# Reading a minibinder interface, swap by swap

Target, a bacterial DUF1643 domain-containing protein: MKTGAYFSVCRKYRYSLWRSWDDSKPYAMFIGLNPSTADEKADDPTIRRCINFSKEWGFGGLYMVNLFAFRATKPSDLMRAVEPVGSDNDKQIKTLASNAGIVVAAWGNDGTYLHRSKEITKMLPNLKCLKINKSGEPAHPLYQPKSARPKNR

Starting binder, 70 residues in three helices: MSESEQRALFREIYDGLKRKGYSREELEALRDVALEQYDAHAKKKGGTPAYERRKAQIQTRIAAINEALR

Modelled complex:
């Protein structure tokens, strides 16, 4: 499995993370809220779940991007950041989405922070999701069954 | 809260902060208080419109303070 990630020089921002296991197939792209602990080599529970979804759906890899590129494990730490999106984030999202076999919104209820869910939905009109929460926001991957399939929003 | 309501609240809070002329240290202290309010709110039972409205109000205050800190 080929692995990697694109960080800012200071490593406070992770703009994208990728895992590839079959170059002959398109990749799936997931859009989360913000990065946690996964890096170029190490997976976290969210990345492992998304790898399993991507394999089950017939894709040959994944990219993980986020509404906010700022690395934080707690929502309050994310909100303390003055510029949580990151300067390269929207460019990465646009470029990677244009080549993806599917783009799945999975950022949860906090995606409304700074109006990011609306901004990205306008940028990427054909987003899929795993589930729509009662709030109208797409659900996070960790709380979905392993058998979940992508749905229209 | 609608996006238009959130933008109006942001403007109201931000303009108030600028009129007061808070120092960077004072703005950081105000942000710490708002972050504590967010954490306390997050511990409450969610799933209602009132819960989501209050969450958005706290988030909007934090965003306005951050803009003033820029």
């Amino acid at each position: 499995m080929k692995t990697g990630a694109y960080f800012s020089v200071c490593r406070k921002y992770r703009y994208s993370l990728w895992r590839s296991w079959d170059d002959s197939k398109p990749y799936a792209m997931f859009i989360g809220l913000n990065p946690s602990t996964a890096d170029e080599k190490a997976d976290d529970p969210t990345i492992r779940r998304c790898i399993n979804f991507s394999k089950e759906w017939g894709f040959g890899g994944l990219y993980m991007v986020n509404l906010f590129a700022f690395r934080a494990t707690k929502p309050s730490d994310l909100m303390r950041a003055v510029e949580p999106v990151g300067s390269d984030n929207d460019k990465q999202i646009k470029t990677l989405a244009s080549n993806a076999g599917i783009v799945v919104a999975a950022w949860g209820n906090d995606g409304t922070y700074l109006h990011r869910s609306k901004e990205i939905t306008k940028m990427l009109p054909n987003l899929k999701c795993l589930k729509i929460n009662k709030s109208g926001e797409p659900a996070h991957p960790l709380y979905q069954p392993k058998s979940a399939r992508p749905k229209n929003r | 809260m609608s996006e238009s309501e959130q933008r109006a609240l942001f403007r109201e809070i931000y303009d108030g902060l600028k009129r007061k002329g808070y120092s960077r240290e004072e703005l950081e202290a105000l942000r710490d208080v708002a972050l504590e309010q967010y954490d306390a709110h997050a511990k409450k039972k969610g799933g209602t419109p009132a819960y989501e409205r209050r969450k958005a109000q706290i988030q909007t205050r934090i965003a306005a303070i951050n803009e003033a800190l820029r």

The site on the target centered on helical Pro75, Ser76, Met79 and Arg80 and the loop from Ala81 to Glu83. It extended to the stretch from Asn109 to His115, and to Lys118, Lys134 and Ser135.

Nothing here was made or tested: structures and outcomes alike were computed. Every swap was in the binder, and each variant was built on the running best and carried forward only where stated.

## 1. Positions 38 and 66

Arginine went in place of Tyr38, and tryptophan in place of Asn66. Tyr38 had rested on target Pro75 and Met79 and hydrogen-bonded to Asp110. Asn66 had touched target Val82 and bonded to the backbone of Met79 and Ala81.

Relative to the starting design, the pair seemed to strongly disfavor complex formation in the model. No reliable complex emerged, and either swap could have been responsible.

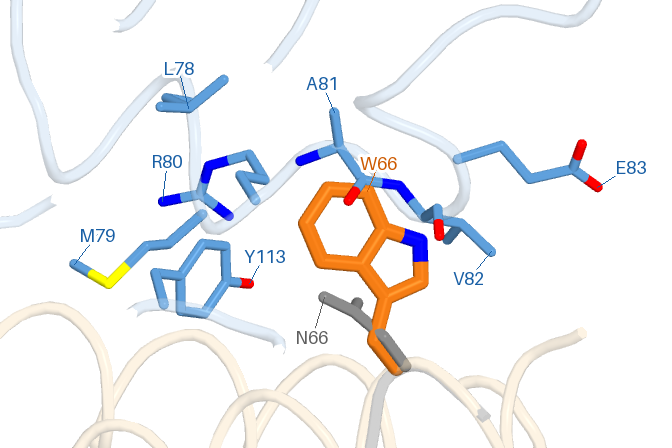
Tryptophan in place of Asn66, overlaid on the earlier pose near target Met79 and Val82, with the old side chain gray, the new orange and the target blue. Only one of the repeated predictions is pictured each time, with dashes for its possible hydrogen bonds; the discussion ignores those that don't recur across predictions.

## 2. Position 62

Alanine went in place of Ile62, which lay against target Met79. Predicted binding was essentially unchanged. Alanine still reached Met79, and binder Tyr38 picked up target Ser76, so a smaller nonpolar group apparently sufficed.

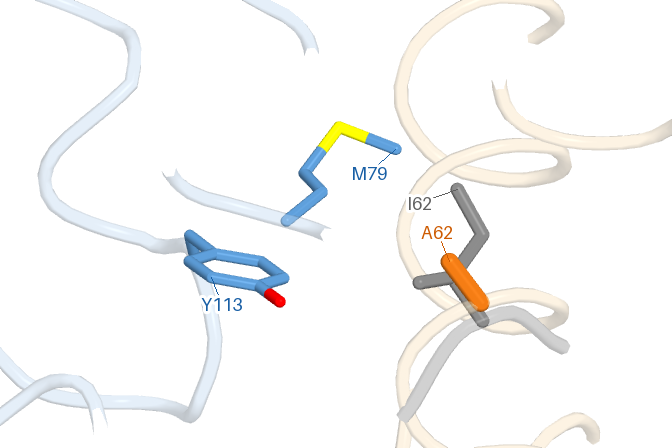
Alanine in place of Ile62, with target Met79 and Tyr113.

## 3. Position 39

Threonine went in place of Asp39, which grazed target Ser76. Predicted binding deteriorated sharply, leaving no trustworthy pose. So light a contact did not explain the loss.

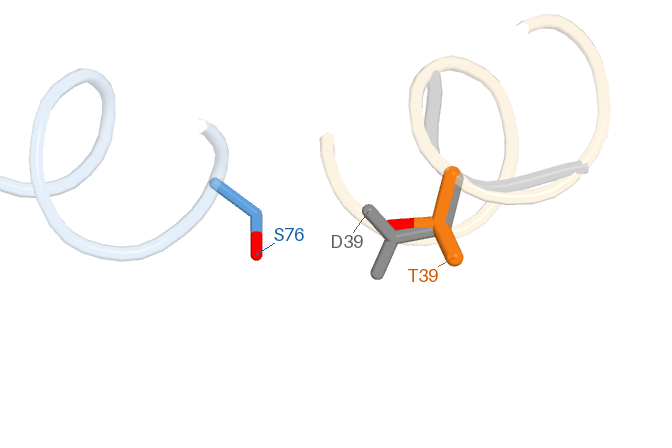
Threonine in place of Asp39, overlaid on the earlier pose near target Ser76.

## 4. Positions 59 and 70

Tyrosine went in place of Gln59, and lysine in place of Arg70. Gln59 had leaned on target Tyr113; Arg70 had touched target Val82 and formed a salt bridge with Glu83.

This variant was a keeper: predicted to bind better, it became the running best. Tyr59 spanned target Met79 and Tyr113 and hydrogen-bonded to Thr112, while Lys70 preserved the Val82 contact and the salt bridge. The ring plausibly covered more nonpolar surface, though neither swap was tried alone.

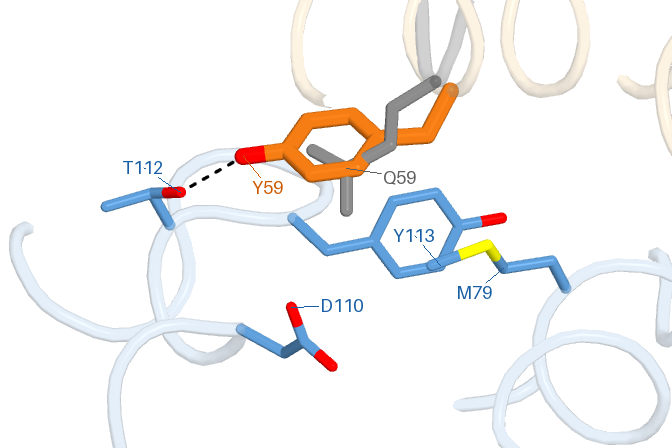
Tyrosine in place of Gln59, with target Met79, Thr112 and Tyr113.

## 5. Positions 59 and 67

Isoleucine went in place of Tyr59, partner to target Met79, Thr112 and Tyr113, and arginine in place of Glu67, which had no lasting target contact.

The binder was predicted to be much looser than the running best. Ile59 retained only Tyr113, and Arg67 found no steady partner. Lost reach and hydrogen bonding may have mattered, but so may the charge reversal.

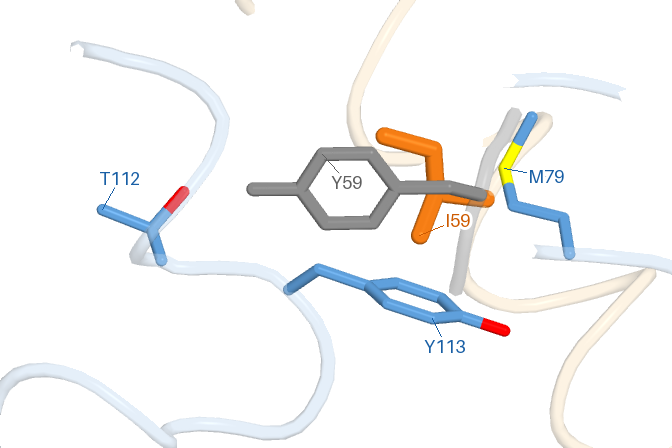
Isoleucine in place of Tyr59, with target Met79, Thr112 and Tyr113.

## 6. Position 63

Leucine went in place of Ala63, which brushed target Tyr113 and Leu114. In the model, this seemed to strongly disfavor complex formation. No dependable pose was found, perhaps because the gap was too narrow for leucine.

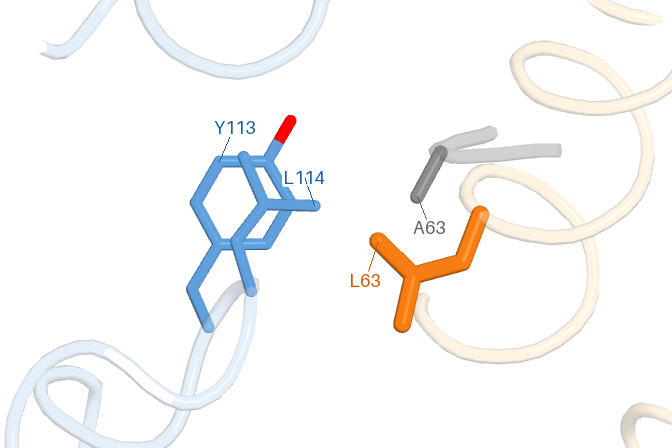
Leucine in place of Ala63, with target Tyr113 and Leu114.

## 7. Positions 3 and 66

Threonine went in place of Glu3, and phenylalanine in place of Asn66. Glu3 had touched target His115 and paired with Lys118; Asn66 had touched target Val82 and bonded to the Met79 backbone.

The calculation suggested far poorer binding, with no settled complex. Both swaps removed polar interactions, so the cause was ambiguous.

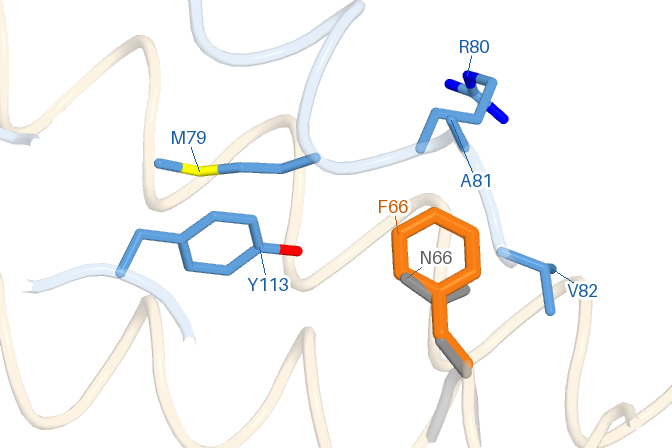
Phenylalanine in place of Asn66, overlaid on the earlier pose near target Met79 and Val82.

## 8. Position 59

Lysine went in place of Tyr59, which contacted target Met79, Thr112 and Tyr113. Predicted binding deteriorated greatly, and no credible pose remained. A flexible, charged chain was probably a poor substitute for a ring on this largely nonpolar patch.

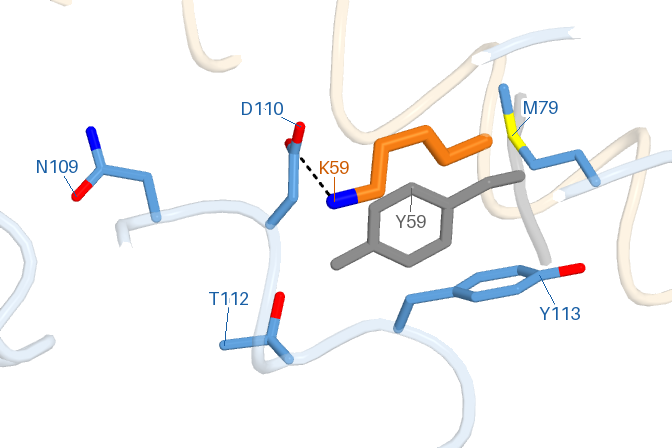
Lysine in place of Tyr59, with target Met79, Thr112 and Tyr113.

## 9. Position 66

Methionine went in place of Asn66, which met target Val82 and the Met79 backbone. This variant was dropped, with much worse predicted binding and no reliable complex. Methionine lacks asparagine's amide, so it likely left that backbone without its hydrogen-bond partner.

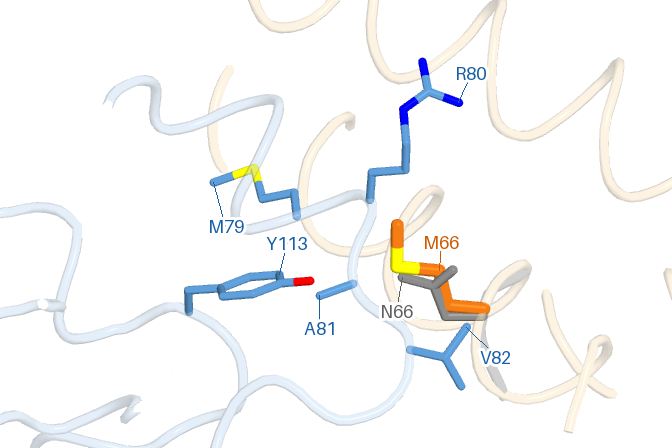
Methionine in place of Asn66, overlaid on the earlier pose near target Met79 and Val82.

## 10. Position 6

Asparagine went in place of Gln6, by then only skimming target Thr112 and His115. The binder was predicted to be far looser than the running best.

Yet Asn6 touched and hydrogen-bonded to His115. Binder Glu3 lost His115, while binder Arg31 settled against target Arg80. These shifts did not account for so large a drop.

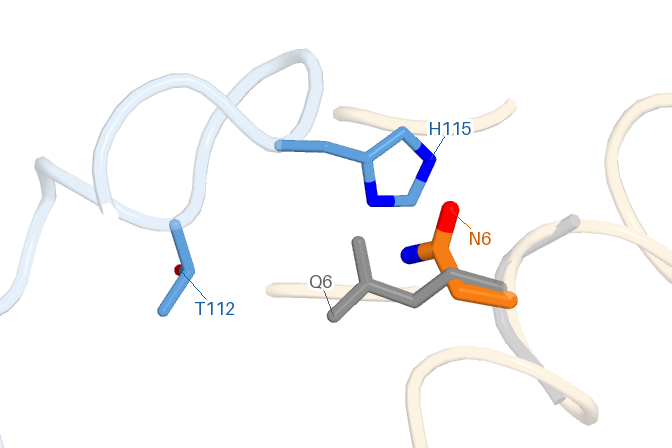
Asparagine in place of Gln6, with target Thr112 and His115.

## 11. Position 6

Methionine went in place of the same Gln6, at the edge of target Thr112 and His115. Relative to the running best, the swap seemed to disfavor the modelled complex. Met6 did lie against His115, so closer contact there had helped neither variant, for reasons that stayed unclear.

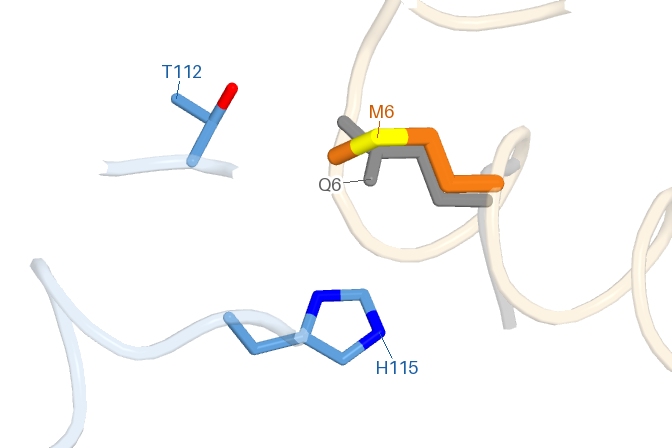
Methionine in place of Gln6, with target Thr112 and His115.

## 12. Position 55

Methionine went in place of Lys55, which formed a salt bridge with target Asp110. The calculation suggested better binding, and this became the running best.

Met55 had no steady target contact. However, binder Tyr38 now pressed against target Ser76 and Asp110, and binder Arg31 against target Arg80. Binder Glu3 lost its packing on target Lys118, Arg7 its contact with target His115, and Asp39 a hydrogen bond to target Ser76. Exposed salt bridges often contribute little, and removing this one may have let helix 2 sit more snugly.

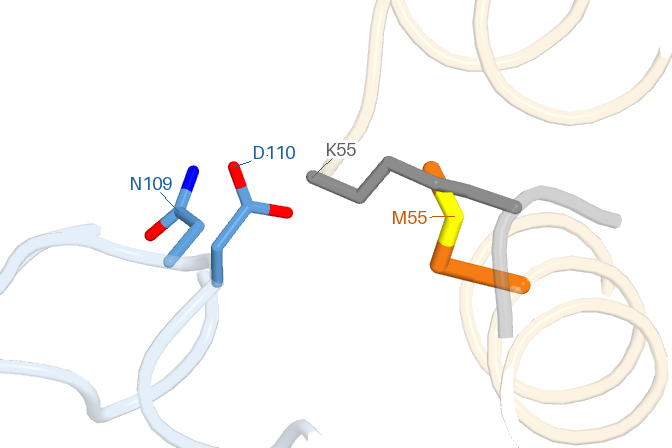
Methionine in place of Lys55, with target Asn109 and Asp110.

## 13. Position 38

Histidine went in place of Tyr38, which covered target Pro75, Ser76, Met79 and Asp110. Predicted binding deteriorated. His38 kept Met79 and the hydrogen bond to Asp110 but lost the remaining packing, suggesting that the larger ring mattered.

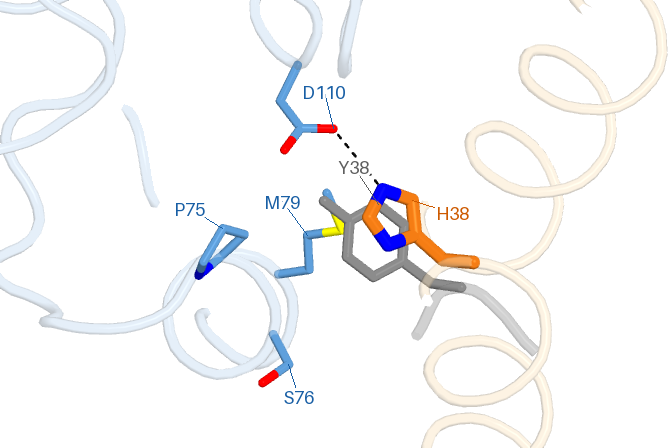
Histidine in place of Tyr38, with target Pro75, Ser76, Met79 and Asp110.

## 14. Position 69

Phenylalanine went in place of Leu69, which just reached target Val82. This variant was predicted to bind better and was kept as the running best.

Phe69 sat firmly against Val82, probably burying more of that nonpolar side chain. The gain came although binder Tyr38 lost target Ser76 and binder Lys45 approached the like-charged target Lys134.

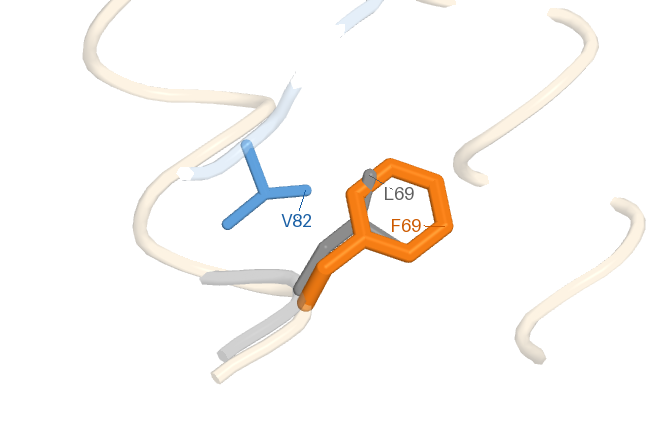
Phenylalanine in place of Leu69, with target Val82.

## 15. Positions 31 and 70

Tryptophan went in place of Arg31, and arginine in place of Lys70. Arg31 had lain along target Arg80, bonding to its backbone despite their shared charge; Lys70 had engaged target Val82 and Glu83.

The binder was predicted to be much looser, with no convincing pose. Arg70 had been accommodated in the starting design, which cast suspicion on tryptophan without isolating it.

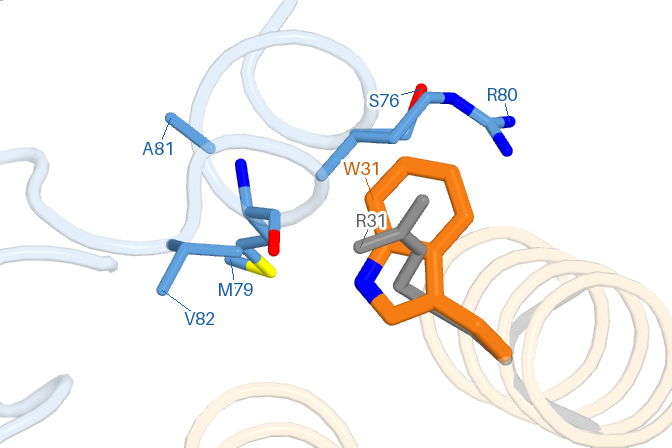
Tryptophan in place of Arg31, overlaid on the earlier pose near target Met79 and Arg80.

## 16. Position 47

Alanine went in place of Gly47, a loop residue glancing off target Lys134. This seemed to leave modelled complex formation about the same. Ala47 touched Lys134 and binder Lys45 no longer sat near it, but this rim apparently contributed little.

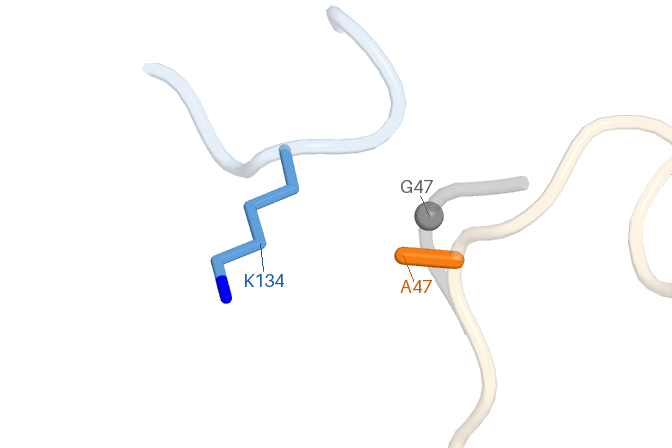
Alanine in place of Gly47, with target Lys134.

## 17. Position 66

Phenylalanine, now alone, went in place of Asn66, the partner of target Val82 and the Met79 backbone. The calculation suggested far poorer binding and gave no dependable complex. As with methionine and tryptophan, added bulk and the missing amide were likely explanations.

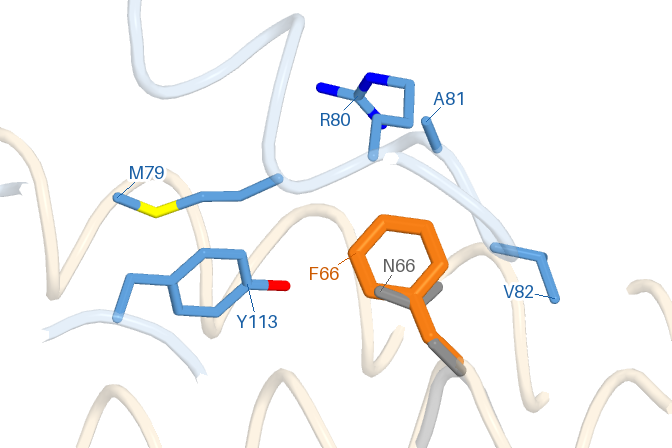
Phenylalanine in place of Asn66, overlaid on the earlier pose near target Met79 and Val82.

## 18. Position 62

Aspartate went in place of Ile62, now nestled against target Met79 and Tyr113. Predicted binding deteriorated steeply, with no reliable pose. Since alanine had been tolerated earlier, burying a charge was a likelier problem than losing size.

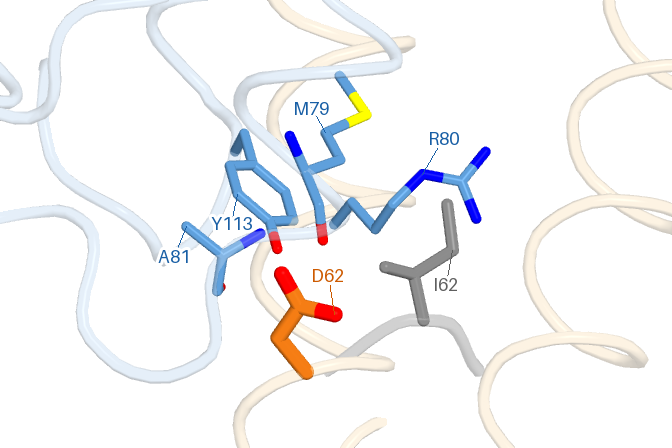
Aspartate in place of Ile62, overlaid on the earlier pose near target Met79 and Tyr113.

## 19. Positions 16 and 40

Aspartate went in place of Gly16, and glutamate in place of Ala40; neither original residue had a persistent target contact. The variant was dropped for worse predicted binding. The new residues also stayed clear of the target, so contacts offered no explanation.

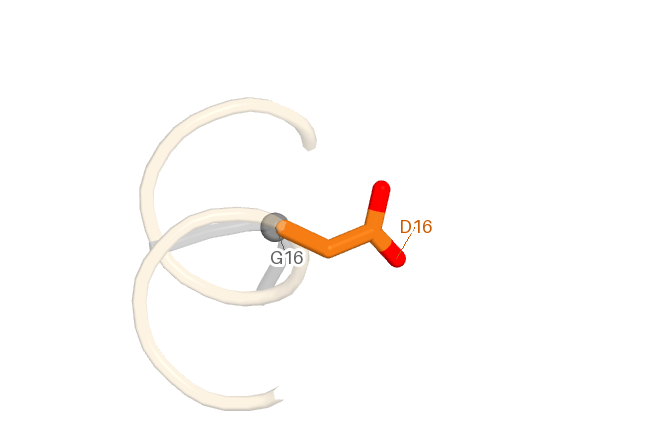
Aspartate in place of Gly16, with no target residue near enough to draw.

## What this target wanted

The best design overall was variant 14, carrying Met55, Tyr59, Phe69 and Lys70. It was predicted to bind far better than the start, with a confidently modelled interface.

Final binder: MSESEQRALFREIYDGLKRKGYSREELEALRDVALEQYDAHAKKKGGTPAYERRMAQIYTRIAAINEAFK

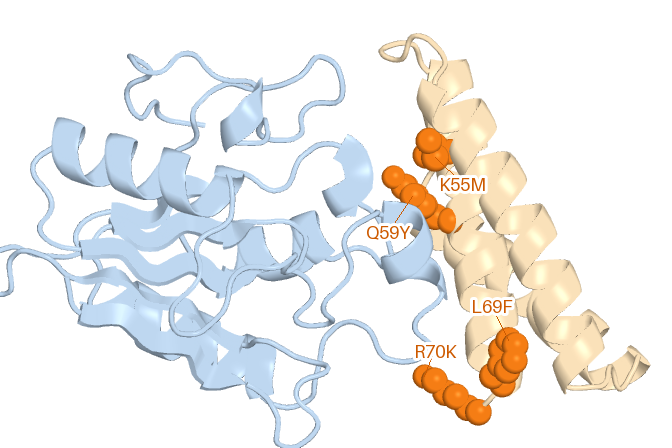
The final complex, with the target pale blue, the binder pale orange and the changed side chains as orange spheres.

The predictions favored surrounding target Met79 with nonpolar surface from binder Leu35, Tyr38, Tyr59 and Ile62. Tyrosine suited positions 38 and 59, combining broad packing with hydrogen bonds, both to target Asp110 in the final model. Position 62 accepted a smaller nonpolar group. Beside target Val82, the predictions favored phenylalanine at binder position 69 and the backbone-binding asparagine at 66. At 55, they preferred methionine to the salt-bridging lysine.

Around this core, binder Glu3, Asp32 and Lys70 paired with target Lys118, Arg80 and Glu83, respectively, and binder Arg31 bonded to the target Arg80 backbone, though none of these was varied alone.

The predictions argued against lysine at binder position 59, aspartate at 62, bulk at 63, large nonpolar groups at 66 and a smaller ring at 38. They also favored leaving Gln6 and Asp39 alone, however slight their contacts looked.